A minibinder for a Streptomyces IPT/TIG domain

A beta sheet flanked by loops poses an awkward problem for a helical binder. Its small and aliphatic side chains offer little to grip, and any polar backbone group that gets covered needs a partner to replace the water it loses. The target here, an IPT/TIG domain-containing protein from Streptomyces, presents such a surface to a 92-residue minibinder. All structures and binding effects below are computed, and nothing has been measured.

Target sequence: MAAPDVTGFSPVTGLPAGGTLVDITGTGLSTTTGVTFGAVPATFAVLSDTRVAAVAPAQAPGTVTIALTTTGGSDTAPGVFLYLL

Starting binder: SREERIERIIEKYRPILKEIVRRQGVMSDEEIDAGLDKMMKIYVEEKRNPGISQPRFREFVEIFFGLTDHMTEEDSFEFNLRFAEFSAAISQ

The predicted pose of the binder on its target:
């Protein structure tokens, strides 16, 4: 089982109330079992081995990292997601 | 009631979201209505009962991307912003 490699995501900002649908790209993503924005779990759908969509959960304004957990391990996306008014 | 409040929020945002999709000139009113109704219903279901099935939430994502696939970057941003506002409203 290949380890995941998260290569990017868009958009990079969303409202503190949550609800932004974030398109996450990479390799080895087909077995994703969890997505987190900071410490907060997000609802997600696996679209392919290279694409996962997740809904940003509600959080206070600020920056967080996005991490995916798969059966092949975990990886953190490059950069940060910004919760901004 | 909560159901009545959610219904009012859906009715508020449906035409806002529809106009953005309609302005692309690619989909009929019927196609837009069907997509938005289903997408918004699945999303409300998830907010009420987190952890809906993977196939169900994938259906939401596929409809969402289907509605926005032909949009300019600016219209896609506007659609995403309005949808996030809808999400925030039903979360209160």

At the start, binder helix 3 lies across the target's strands, with F57, R58, F60, V61, F64 and F65 making contact. Helix 2 adds Y43 and E46, and helix 4 reaches a target loop through A84. Each step is built on the running best, initially this design, and compared with it. Swaps always refer to the binder.

Step 1. F57->V, in helix 3, gives a large predicted loss. The phenylalanine rests against target T43, F44, A45 and V55, whereas the valine variant has no reliably modelled complex. Valine is still hydrophobic but much shorter, so with its present neighbours it may leave too much of this patch uncovered.

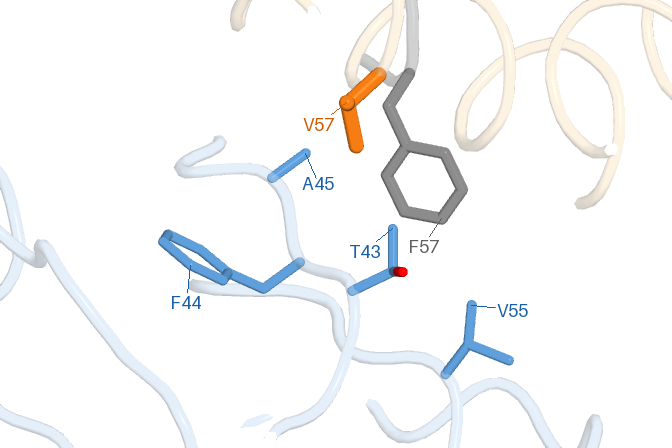
F57->V beside target T43, F44, A45 and V55, with the old side chain in gray, the new one in orange and target residues in blue. Dashes in these pictures mark polar contacts in a single prediction; the text goes by what most predictions agree on, which may be fewer bonds.

Step 2. F65->I, farther along helix 3, scores far below the running best. The ring spans target L21, D23, L47, R51 and A53, and with isoleucine the binder's placement becomes uncertain. A compact, branched side chain probably cannot cover the same breadth of sheet as a flat ring.

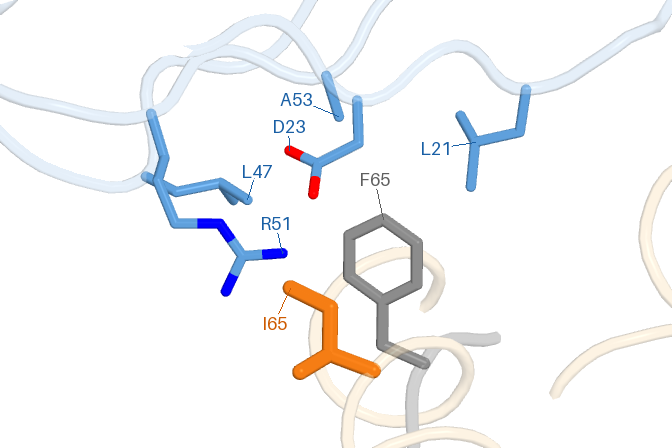
F65->I with target L21, D23, L47, R51 and A53.

Step 3. F57->V and F64->N together are expected to reduce affinity sharply. Both remove rings from helix 3, one over the patch around target T43 and V55, the other over target L21. No dependable new contacts can be read. Since the valine alone already gives a large predicted loss in this background, the pair says little about asparagine.

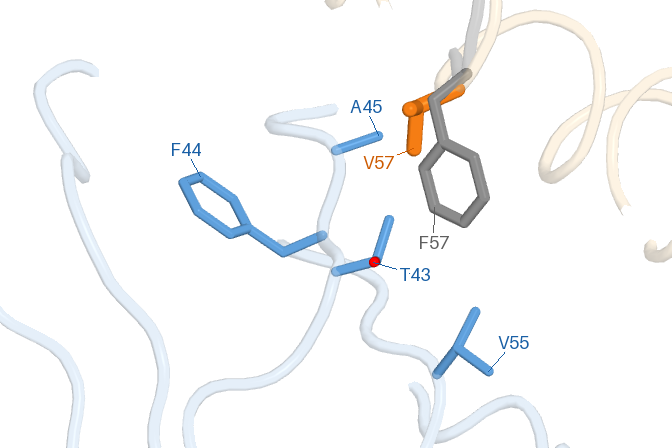
The F57->V swap of this pair, near target T43, F44, A45 and V55.

Step 4. L81->R and A84->S, both in helix 4, bring a large predicted gain. L81 has no consistent contact with the target, but arginine reaches target L15, plausibly using its long hydrocarbon stem. Serine keeps alanine's contact with L15 and adds a hydrogen bond to the backbone of target G18, while binder F57 loses target A45. A better hold on the loop is the likely reason, though the credit cannot be divided. Both swaps enter the running best.

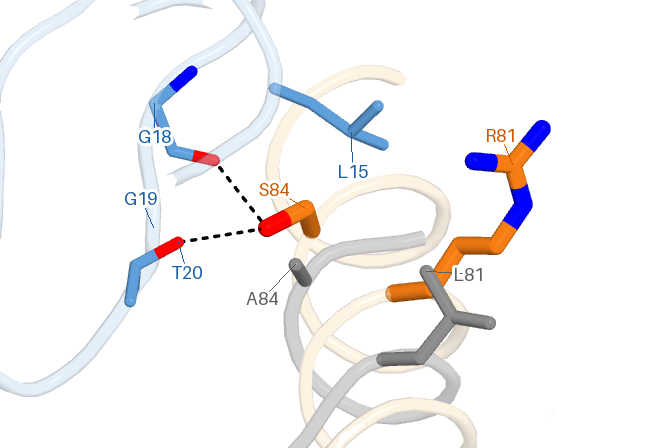
L81->R and A84->S with target L15, G18, G19 and T20.

Step 5. For N80->Y, in helix 4, the predicted effect is strongly negative. Asparagine only grazes target P11, and the tyrosine variant cannot be placed on the target with confidence. The ring may be too bulky for this spot, but no modelled contact confirms that.

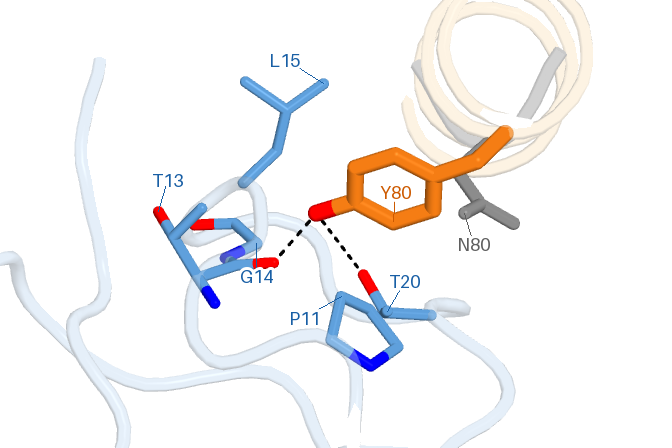
N80->Y near target P11, T13, G14, L15 and T20.

Step 6. With R58->V in helix 3 and F77->W in helix 4, the design ranks far lower. Arginine donates hydrogen bonds to the backbone of target V46 and L47 and lies against L47. Valine's side chain cannot form such bonds and merely brushes target A45 and V46. Tryptophan turns a faint contact with target T13 into real packing. The lost backbone bonds are the likelier cause, although neither swap is tested alone.

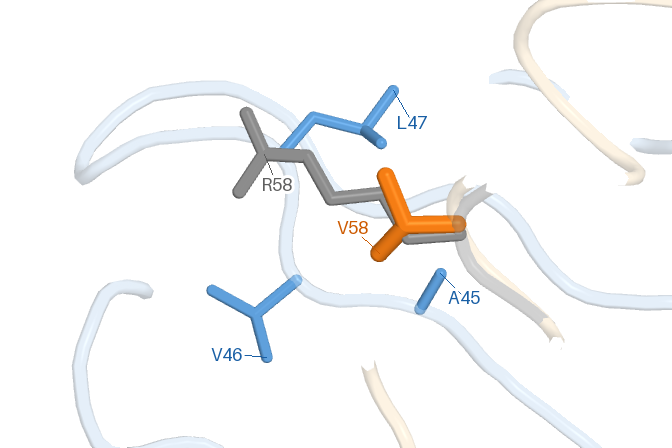
R58->V beside target A45, V46 and L47.

Step 7. S87->Y, in helix 4, scores below the running best. Serine skims target G18 and G19, and tyrosine settles against both. Binder Y43 and N80 gain hydrogen bonds to the target backbone at G19 and L21, respectively, and F57 regains target A45. However, binder V61 loses target L21, F65 loses A53, and R81 loses L15. The ring seems to shift the binder, at a cost in existing packing that the new contacts do not repay.

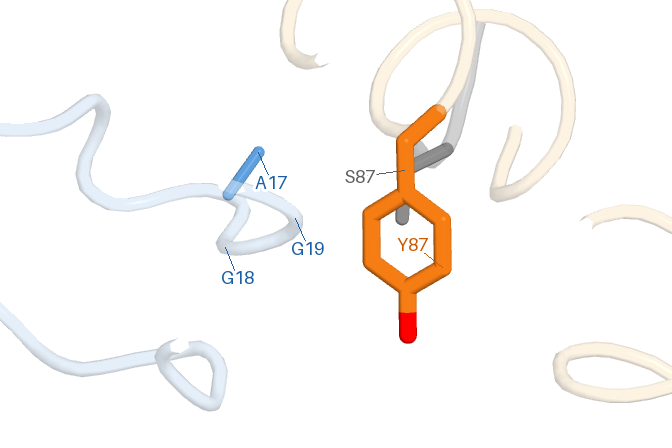
S87->Y with target A17, G18 and G19.

Step 8. V61->L in helix 3, with S87->R, produces a large predicted loss. Valine contacts target L21, L47 and A53, and leucine gives up L47. Arginine replaces serine's light touch with packing and a backbone hydrogen bond at target G19. Elsewhere, binder F57 trades target V55 for A45, F65 gains target V22, and E46 loses its hold on target T43. Binder D69 also approaches target D23, bringing negative charges together. This suggests an unfavourable repositioning, which either swap could cause.

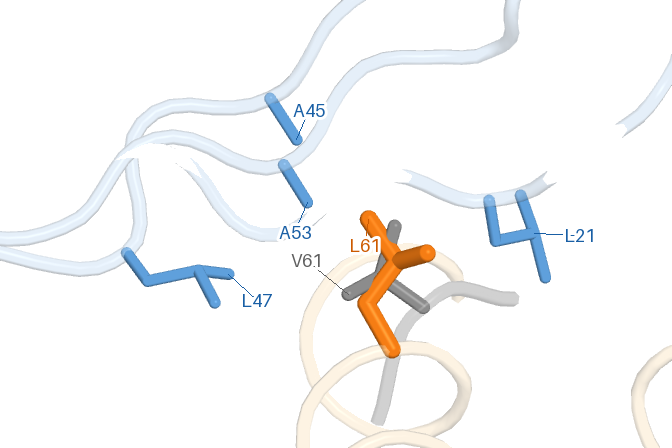
V61->L among target L21, A45, L47 and A53.

Step 9. A88->M, in helix 4, is expected to reduce affinity greatly. Methionine makes fuller contact with target A17 than alanine does, but binder R81 no longer lies against target L15. As in step 7, added bulk toward this end of the helix coincides with loss of that contact, perhaps because it props the helix away from the loop.

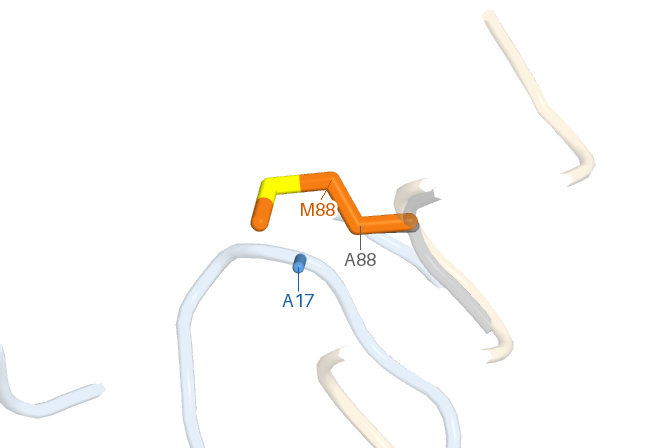
A88->M next to target A17.

Step 10. The pair F65->I and S84->H ranks far below the running best. It replaces both the ring over target L21, D23, R51 and A53 and the serine that touches target L15 and bonds to the G18 backbone. No trustworthy binding geometry emerges. Histidine may crowd the loop, but step 2 suggests that isoleucine could account for the result by itself.

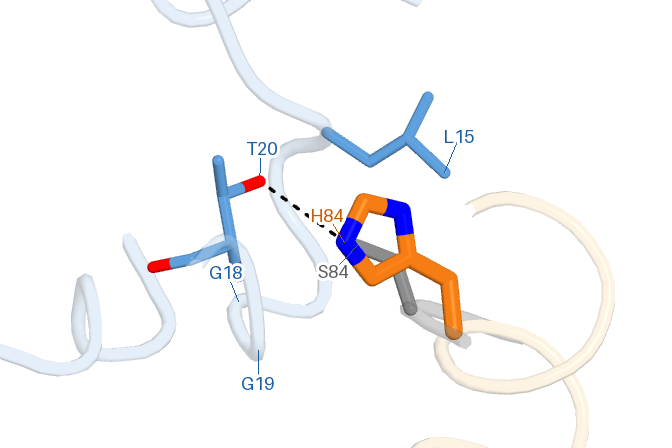
S84->H with target L15, G18, G19 and T20.

Step 11. F64->Q, in helix 3, is expected to enhance affinity greatly. Both side chains lie against target L21, so the contacts do not explain the difference. One possibility is that glutamine's methylene groups supply enough packing while its amide suits a partly exposed position better than a ring. The predicted gain belongs to this swap alone, and Q64 is carried forward.

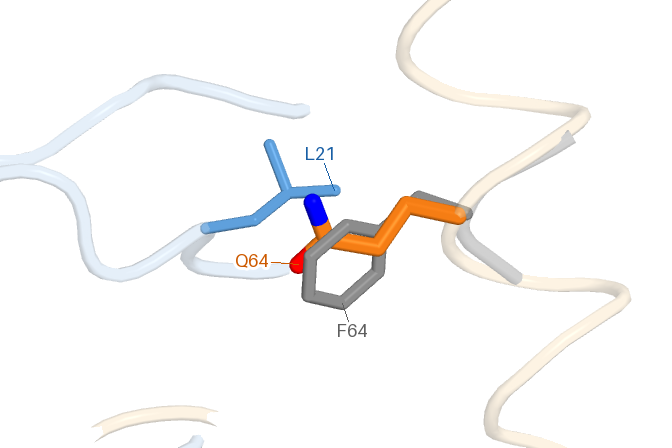
F64->Q beside target L21.

Step 12. E46->Q in helix 2 and F83->S in helix 4 have a strongly negative predicted effect. Glutamate touches and hydrogen-bonds to target T43, and phenylalanine covers target G19. The variant has no well-defined position on the target. Glutamine can in principle still form a hydrogen bond, whereas serine cannot mimic a ring lying over glycine. That makes F83->S the more suspect swap, without excluding a role for the lost charge.

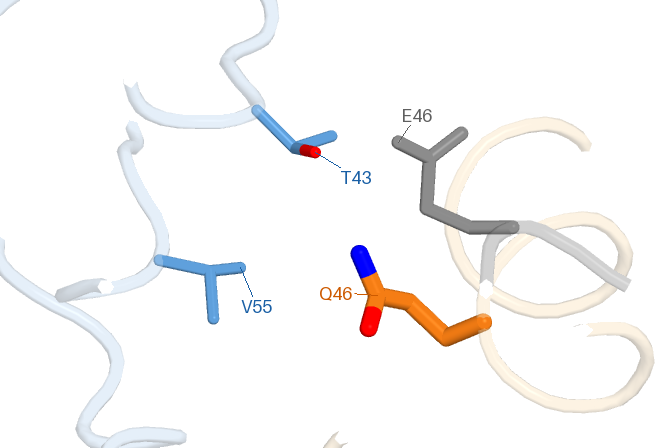
E46->Q near target T43 and V55.

Step 13. V61->F and F65->Y, a turn apart in helix 3, score far below the running best. F61 keeps target L21 and A53 and exchanges L47 for A45 and A54. Y65 hydrogen-bonds to target D23 and retains L47 and R51, but leaves L21 and A53. Binder N80 and F83 gain contact with target L21, while F57 loses target F44. The enlarged pair probably disturbs how helix 3 sits on the sheet, despite the new interactions.

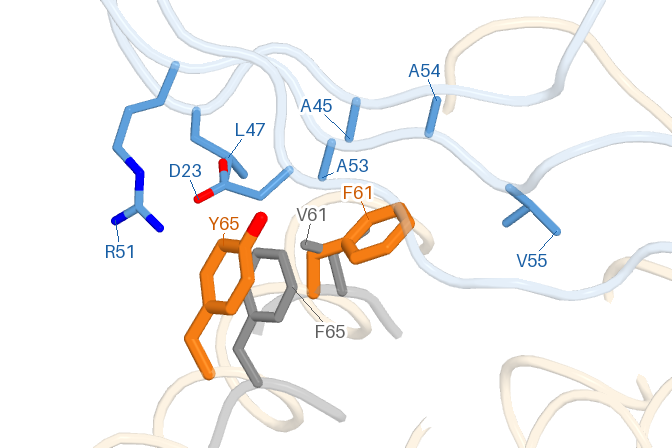
V61->F and F65->Y with target D23, A45, L47, R51, A53, A54 and V55.

Step 14. With E46->M and F57->V, the design ranks higher. Methionine gives up the hydrogen bond to target T43 but lies against both T43 and V55. Valine contacts target T43, F44 and A45, without the ring's reach to V55. Binder Y43 moves from target V55 to G19, and F77 gains target L84. The contrast with step 1 suggests that methionine covers hydrophobic surface that valine leaves open, although the swaps retained since then may also matter. Both join the running best.

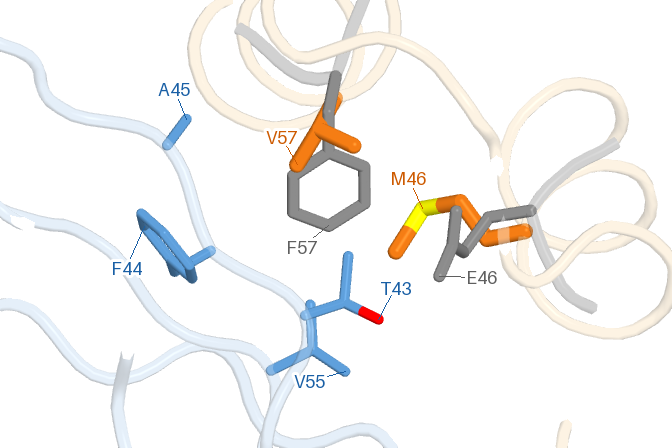
E46->M and F57->V with target T43, F44, A45 and V55.

Step 15. Q54->M and V57->I, both in helix 3, leave predicted affinity about unchanged. Glutamine's hydrogen bonds to the backbone of target F44 and V46 give way to methionine packing along F44, A45 and V46. Isoleucine keeps target T43 and A45 but loses F44, and binder R58 loses its bond to the target L47 backbone. New hydrophobic contact may roughly offset the lost bonds. The running best keeps Q54 and V57.

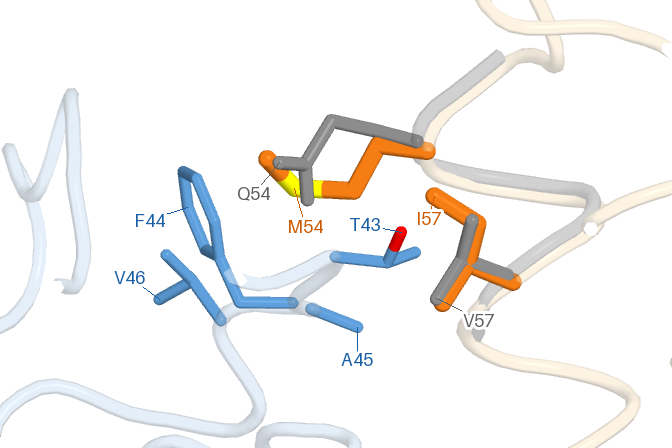
Q54->M and V57->I alongside target T43, F44, A45 and V46.

Step 16. A large predicted loss follows V57->Y with S87->W. Valine sits against target T43, F44 and A45, and serine lightly touches target A17, G18 and G19. With large aromatics in their place, the modelled complex is too uncertain to interpret. Crowding is plausible at either site, at 57 because M46 now shares the patch, and at 87 by analogy with step 7.

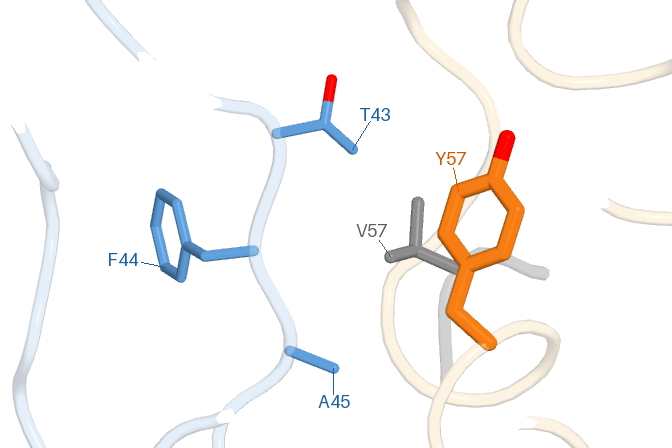
V57->Y near target T43, F44 and A45.

Step 17. V57->F with F83->S ranks much lower. The restored ring at 57 adds target V55 to valine's contacts, while serine at 83 loses target G19 and finds no lasting partner. Binder M46 loses target T43, Q54 loses its bond to target V46, and F77 shifts from target L84 to T13. Binder Y43 and S84 gain hydrogen bonds to target G19 and T20, respectively. Removal of F83, shared with step 12, may be responsible, as may competition between F57 and M46.

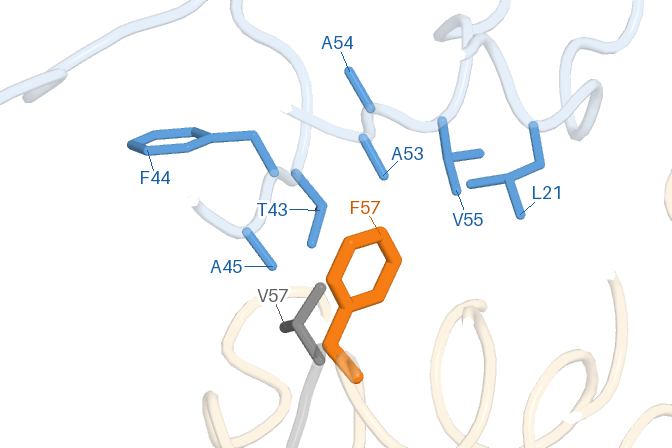
V57->F with target L21, T43, F44, A45, A53, A54 and V55.

The best design overall is that of step 14, which carries E46->M, F57->V, F64->Q, L81->R and A84->S. It ranks far above the start, and its interface is predicted with confidence.

Final binder: SREERIERIIEKYRPILKEIVRRQGVMSDEEIDAGLDKMMKIYVEMKRNPGISQPRVREFVEIQFGLTDHMTEEDSFEFNRRFSEFSAAISQ

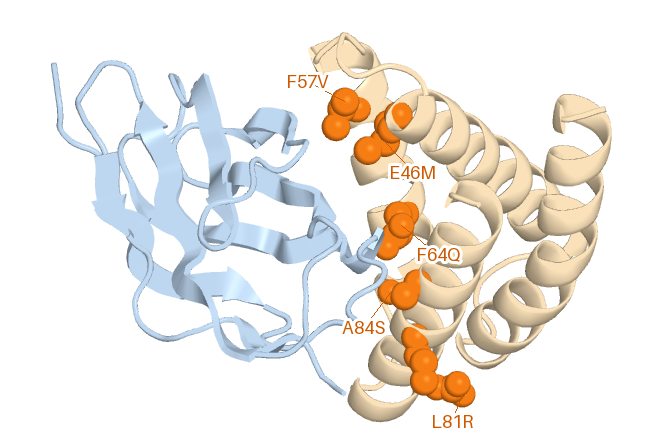
The whole final complex, with the target in pale blue, the binder in pale orange and side chains that differ from the start as orange spheres.

For this target, the predictions favor a hydrophobic centre on helix 3, with binder F60, V61 and F65 together covering target L21, L47 and A53. Position 65 prefers phenylalanine to isoleucine, whereas neighbouring 64 prefers glutamine to phenylalanine. Around target T43 and V55, the favored pairing is a long, flexible methionine at binder 46 with a compact valine at 57. Binder Q54 and R58 supply hydrogen bonds to the target backbone from F44 to L47, though packing appears able to substitute at 54.

On helix 4, the predictions favor a long arginine at 81 reaching target L15, together with a small serine at 84 bonding to the target G18 backbone. A ring at 83 over target G19 also looks worth keeping. They disfavor the bulkier side chains tried at binder 80, 87 and 88 and, on the evidence of paired swaps only, enlarging 61 or shortening 58 and 83. Above all, they argue against adding a local contact at the expense of packing already in place across the sheet and loop.